# Fitting a helical minibinder to a hydrophobic strand and loop

An exposed hydrophobic patch poses a problem of shape: its side chains offer few directional bonds, so a binder must cover them closely without burying its own charges. The patch here, a set of strands and a loop rich in aromatic and branched residues, belonged to a DUF2147 domain-containing protein from Gammaproteobacteria. Every structure and binding effect described was predicted by computation, and none was measured.

Target sequence: MRIIIVSTLLLSLTALAENSKDPSGLWNTFGNDGTLKSSVNVSVDNNQLFGIVNNLYNTTENNPVCLKCEGSLKGKPVLGMQVINGLRLKDDVWQKGTLLDPESGNTYKGKVWVDGDILYVRGYIGFVYQTQIWQRATTMP

Starting binder, a 93-residue minibinder: DEEEKEEYRERFFRFVAENGDLMQILEDLDEDEFDDPMAEDYKERFLEIFRSNPDFVEIFKNYFEYFPEVFEGMSDGQKEAFLEFFAEYEELQ

Structure prediction before any mutation:
């Protein structure tokens, strides 16, 4: 029922994903406990993928900042911050660019790919990686 | 089981992400320059990290048990460095 059928069901959902491989749009991100953490506006410009934090949910602070970021990003608001930086498409995988995690301030080499309403966001440190699953948002910001 | 493997991947990733020197070492091990003198400096730094983080040793060893294809996919130079590293650690215990 679950994952395999969900992939087929996502293709059959009337989500009108005219291009099920199109990463553009608004995506919800989740914490390790499954709670909604943020939304990210993903766009393609000049054959490069970018992601900008659109909203933050369930925060204790009114305007969280990236305390651990380096350089010009240190102390900047997380809202509006670019977290997907210039990935290029190859073999249905966006790659050759970086991901920023505002909580740790770390930058990772990234791979991103789409399966309908699911966005896989994988960050690497050498051979070690972690994959996040973002879900396409159907509502306005 | 699969949940246990994924839990190990997450713990290992998080530990590396929280240790900037280890992050740099692991990213440098992806380079084809492992045969130059800098590799010895990375080994020394790697051992110092283990001495300061004894829990990492077991996590690191178990990572390759859960994901042996990662170790088997390394270059001969990378494999040798890791084997020497583990041997030196066991001698220090």
């Amino acid at each position: 029922m679950r994952i395999i059928i969900v992939s087929t069901l996502l293709l059959s959902l009337t989500a009108l994903a005219e291009n099920s491989k199109d990463p553009s749009g608004l995506w919800n991100t989740f914490g390790n406990d499954g709670t909604l953490k943020s939304s990210v506006n993903v766009s393609v410009d000049n054959n490069q993928l970018f992601g900008i934090v659109n909203n933050l949910y369930n925060t204790t602070e009114n305007n969280p900042v990236c305390l651990k970021c380096e350089g010009s990003l240190k102390g900047k608001p997380v809202l509006g911050m670019q977290v997907i930086n210039g990935l290029r498409l190859k073999d249905d995988v966006w790659q050759k660019g970086t991901l920023l995690d505002p909580e740790s301030g770390n930058t990772y080499k990234g791979k991103v790919w789409v399966d309908g309403d699911i966005l896989y966001v994988r960050g690497y440190i050498g051979f070690v990686y972690q994959t996040q699953i973002w879900q396409r948002a159907t509502t306005m910001p | 089981d699969e949940e246990e493997k994924e839990e190990y991947r997450e713990r290992f990733f998080r530990f590396v992400a929280e240790n900037g020197d280890l992050m740099q070492i692991l990213e440098d091990l992806d380079e084809d320059e492992f045969d130059d003198p800098m590799a010895e400096d990375y080994k020394e730094r790697f051992l110092e990290i283990f001495r300061s983080n004894p829990d990492f040793v077991e996590i690191f060893k178990n990572y390759f048990e859960y994901f042996p294809e990662v170790f088997e996919g390394m270059s001969d130079g990378q494999k040798e460095a890791f084997l020497e590293f583990f041997a030196e650690y066991e001698e220090l215990q």

Binder helix 1 lay against the target's strands, while residues from helices 2, 4 and 5 and a binder loop surrounded F127, on a loop of the target. Each trial applied replacements to the running best, initially this starting design.

## Helix 1 and the strand face

When F13R/E27D/F60L/F64H was modeled in trial 1, the complex was greatly destabilized, and no reliable binding arrangement emerged. Binder F13 had rested against target Y108, I125, V128, Y129 and Q130, a largely nonpolar setting that probably suited a charged arginine poorly. Binder E27 had also touched target I125, and binder F64 target F127, so the cause was not isolated.

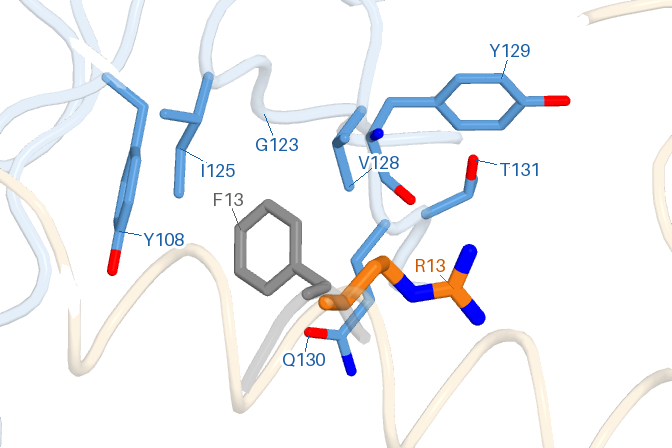
F13R overlaid on the earlier pose near target Y108, I125, V128 and Y129, with the old side chain gray, the new one orange and target residues blue. Throughout, dashed lines are the polar contacts of just the one model drawn; the text goes by what most predictions agree on, which may be fewer bonds.

After F12L/Y63F in trial 2, predicted affinity was about the same, and the starting design was kept. Binder L12 still met target V128, and binder F63 still met target F127. Both stayed hydrophobic, and neither the ring at 12 nor the hydroxyl at 63 seemed essential.

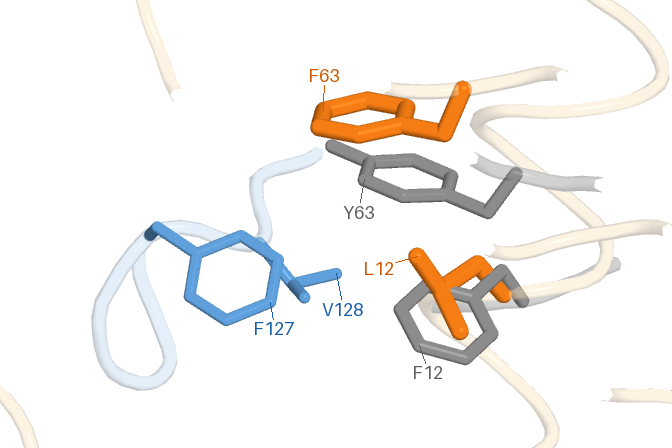
F12L and Y63F beside target F127 and V128.

Under F13N/A17S in trial 3, computed affinity moved sharply downward, leaving the binder without a dependable placement. Asparagine put a small polar amide where the ring had covered the strands. Binder A17 had hydrogen-bonded to target N106 through the backbone, which serine could in principle also do, making position 13 the likelier cause.

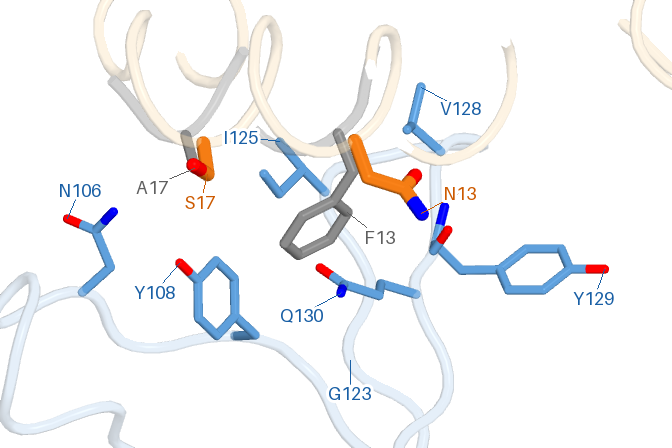
F13N and A17S overlaid on the earlier pose near target N106, Y108, I125 and V128.

Relative to the running best, F13M/Y63A in trial 4 made a far poorer predicted binder, whose position was unresolved. Methionine kept position 13 hydrophobic but lacked a flat, rigid face, while alanine removed the binder ring that had met target F127. Either loss could have mattered.

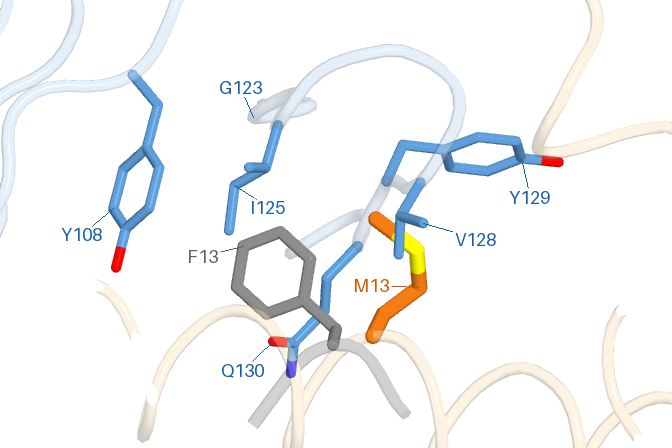
F13M overlaid on the earlier pose near target Y108, I125, V128 and Y129.

For F13N/L26E/D30S/V70R in trial 5, modeled binding was much lower, with no trustworthy complex. Besides losing F13, the binder gained charges at 26 and 70, which had both touched target F127, and shortened D30, which had touched target G126. Charged groups are costly to strip of water, which may have compounded the loss.

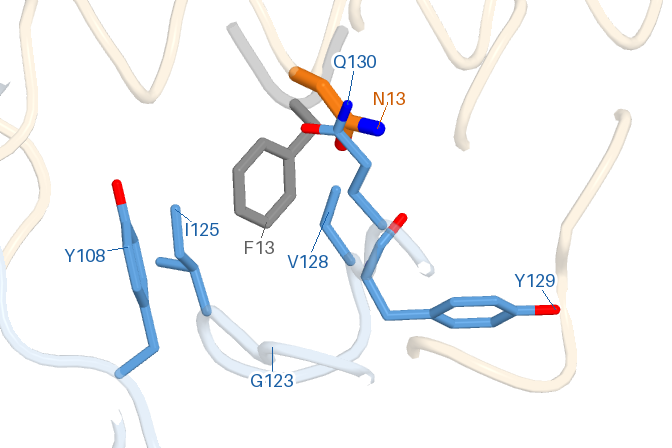
F13N overlaid on the earlier pose near target Y108, I125, V128 and Y129.

In trial 6, the E10T/F13I variant's affinity was estimated to be far below that of the running best, and its docking was uncertain. Threonine was probably too short for binder E10's hydrogen bond to target N32. Isoleucine, though hydrophobic, branches near the backbone and plausibly could not spread across the strands as phenylalanine had.

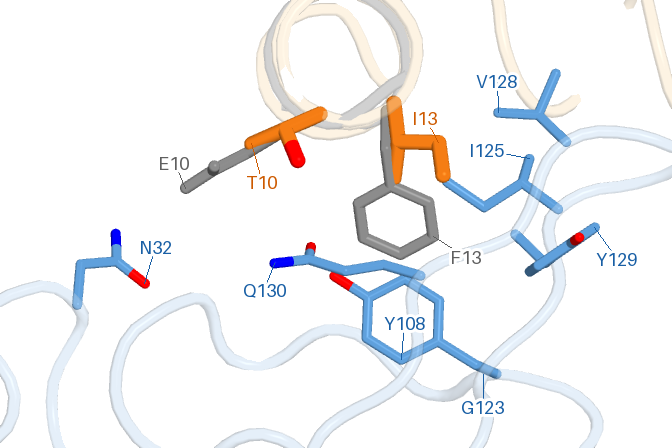
F13I and E10T overlaid on the earlier pose near target N32, Y108, I125 and V128.

## Around target F127 and Y129

When R9L/Y63L was modeled in trial 7, the complex was strongly destabilized and could not be placed with confidence. Binder R9 had both lain against target Y129 and hydrogen-bonded to it, and a leucine side chain cannot make such a bond. The replacement at binder position 63 also took an aromatic neighbor from target F127.

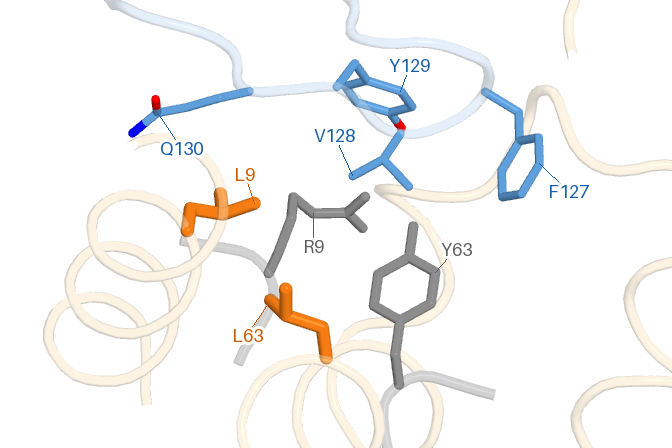
R9L and Y63L beside target F127, V128, Y129 and Q130.

After L26V/E31A in trial 8, predicted affinity was higher, and this variant became the running best. Binder L26 had touched only target F127, whereas V26 reached I125, F127 and V128. The smaller side chain may have let helix 2 settle against the loop. Position 31 made no lasting contact before or after, though helix-favoring alanine could have helped indirectly.

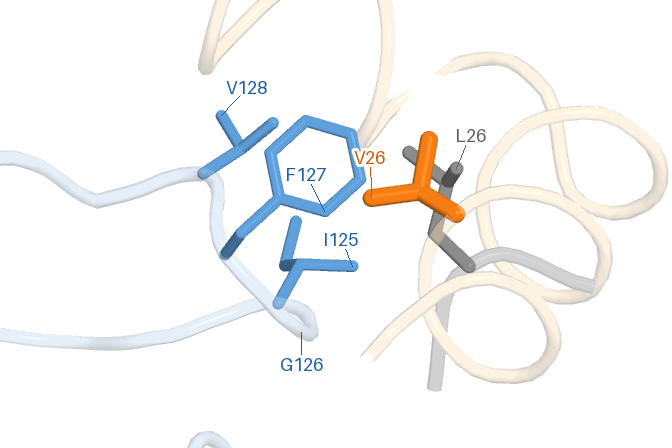
L26V beside target I125, G126, F127 and V128.

Under I25V/Y42L/Y63F/E90G in trial 9, computed affinity fell steeply, and no convincing pose remained. Of these binder positions, only 63 had touched the target, at F127, and Y63F had been tolerated in trial 2. The contacts did not explain the result; smaller side chains at 25 and 42, or a glycine in helix 5, may have weakened the fold.

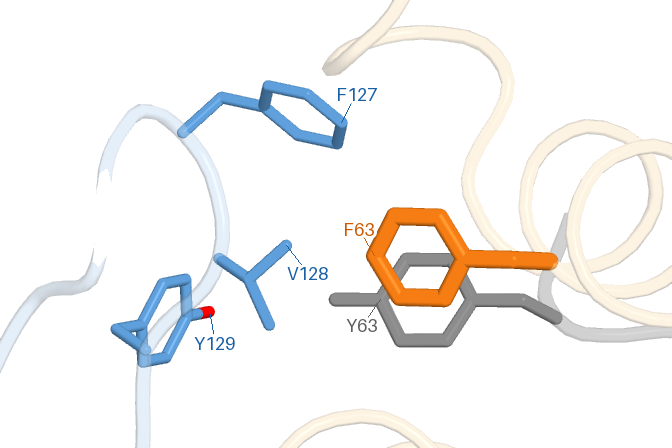
Y63F beside target F127, V128 and Y129.

Relative to the running best, V26I/V70T in trial 10 gave a poorer predicted binder. Binder I26 kept target F127 but lost I125 and V128, while binder F12 gained contact with F127. Binder T70 still touched that ring, but brought a hydroxyl in place of a methyl. Either the altered fit or the added polarity might have been responsible.

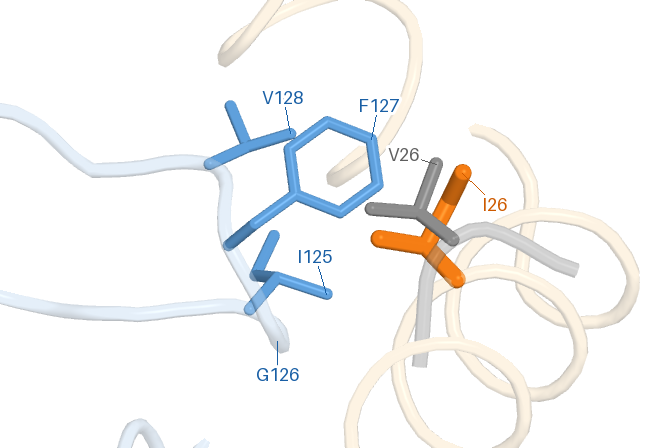
V26I beside target I125, G126, F127 and V128.

## Where the strands meet the loop

For E10L/F13L/F60I/F64L in trial 11, modeled binding was far lower, without a credible arrangement. In the running best, binder F13 also reached target G123, and binder F60 and F64 both met target F127. Exchanging these rings for aliphatic groups, and giving up binder E10's bond to target N32, suggested that hydrophobicity alone was insufficient.

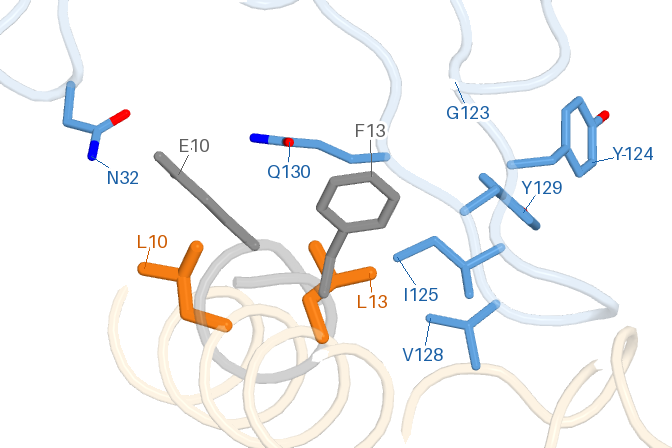
F13L and E10L overlaid on the earlier pose near target N32, I125, V128 and Y129.

In trial 12, the R9A/E33T/V70A/F82L variant's affinity was estimated to be much lower than that of the running best. Binder A9 lost the hydrogen bond to target Y129, A70 only grazed the target, and L82 lost the faint contact F82 had made with target F127. Binder F13 left target V128, and binder A17 lost its bond to target N106. New hydrogen bonds from binder Y63 and E69 to target Y129, and contact between binder L29 and target F127, apparently did not compensate.

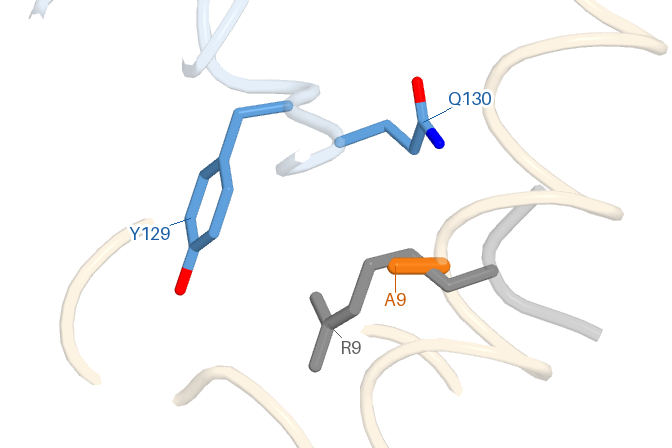
R9A beside target Y129 and Q130.

When E10S/M23D/E27Q/Y63H was modeled in trial 13, the complex was severely destabilized and its geometry became unreliable. Binder M23 and E27 had both lain against target I125, where a short, charged aspartate was probably a poor substitute for methionine. Histidine also gave target F127 a more polar neighbor, and serine likely fell short of target N32.

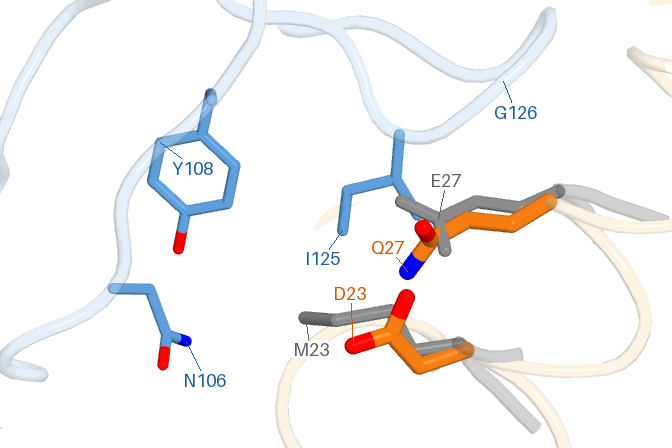
M23D and E27Q beside target N106, Y108, I125 and G126.

After R9K/A17G/E27L/F60L in trial 14, predicted affinity was far lower, and the binder found no well-defined position. Leucine at 27 looked chemically suited to target I125, but it came with other changes. Lysine lacked arginine's flat guanidinium for target Y129, glycine may have loosened helix 1 near target N106, and target F127 lost binder F60's ring.

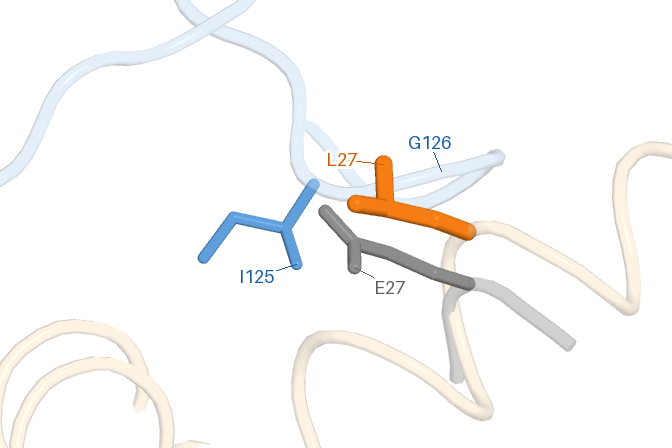
E27L beside target I125 and G126.

## Helix 2 and the supporting helices

Under E10N/G20P/V26I/G77E in trial 15, computed affinity moved upward, and this variant became the running best. Binder N10 gave up the bond to target N32 and only brushed Q130, so that bond appeared dispensable. Binder I26 touched target I125 and F127, while binder D30 and F34 gained contact with F127 and M74 lost it. P20 and E77 made no lasting target contact, but replacing flexible glycines may have stiffened helices 2 and 5. Since V26I also appeared in trial 10, its effect probably depended on the accompanying replacements.

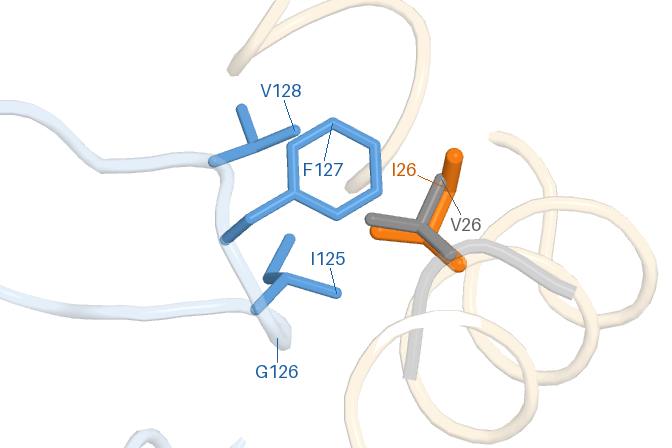
V26I beside target I125, G126, F127 and V128.

Relative to the running best, L47V/E90P in trial 16 produced a poorer predicted binder. Neither position made steady target contact before or after, yet binder F34 lost its contact with target F127. Valine and proline both favor helices less than the residues they replaced, so disturbance of helices 3 and 5 may have spread to the interface.

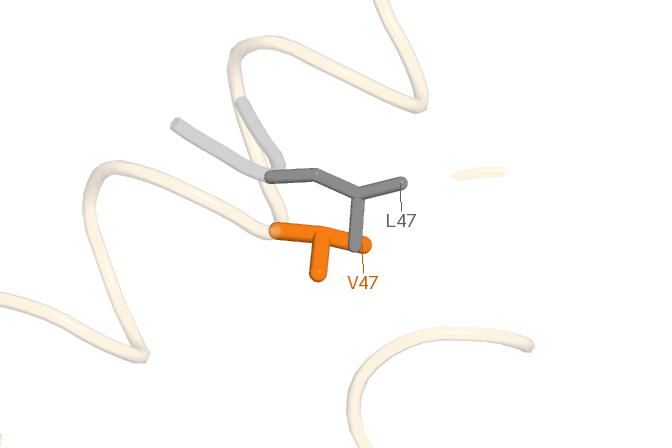
L47V, with no target residue close enough to be drawn.

## What this target wanted

The best design came from trial 15 and differed from the start by E10N/G20P/L26I/E31A/G77E. It had a confidently modeled interface and was predicted to bind far better than the starting design.

Final binder: DEEEKEEYRNRFFRFVAENPDLMQIIEDLDADEFDDPMAEDYKERFLEIFRSNPDFVEIFKNYFEYFPEVFEGMSDEQKEAFLEFFAEYEELQ

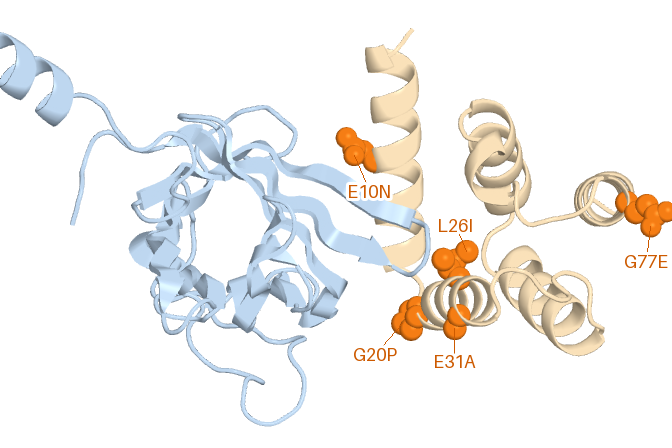
The whole final complex, with the target pale blue, the binder pale orange and side chains that differ from the start as orange spheres.

On the strands, the predictions favored phenylalanine at binder position 13, spanning target Y108, I125 and their neighbors, and arginine at 9, against target Y129. Every variant replacing either fared far worse, although always with other replacements present. Binder A17 supplied a backbone hydrogen bond to target N106, and position 12 accepted phenylalanine or leucine against target V128.

Around target I125 and F127, the predictions favored close, mostly nonpolar cover: binder V16 and M23, valine or isoleucine at 26, F34, an aromatic ring at 63 and valine at 70, with E27 and D30 also touching. They argued against new charges or polar groups at the hydrophobic positions, against trimming several rings at once, and against replacements likely to weaken the supporting helices.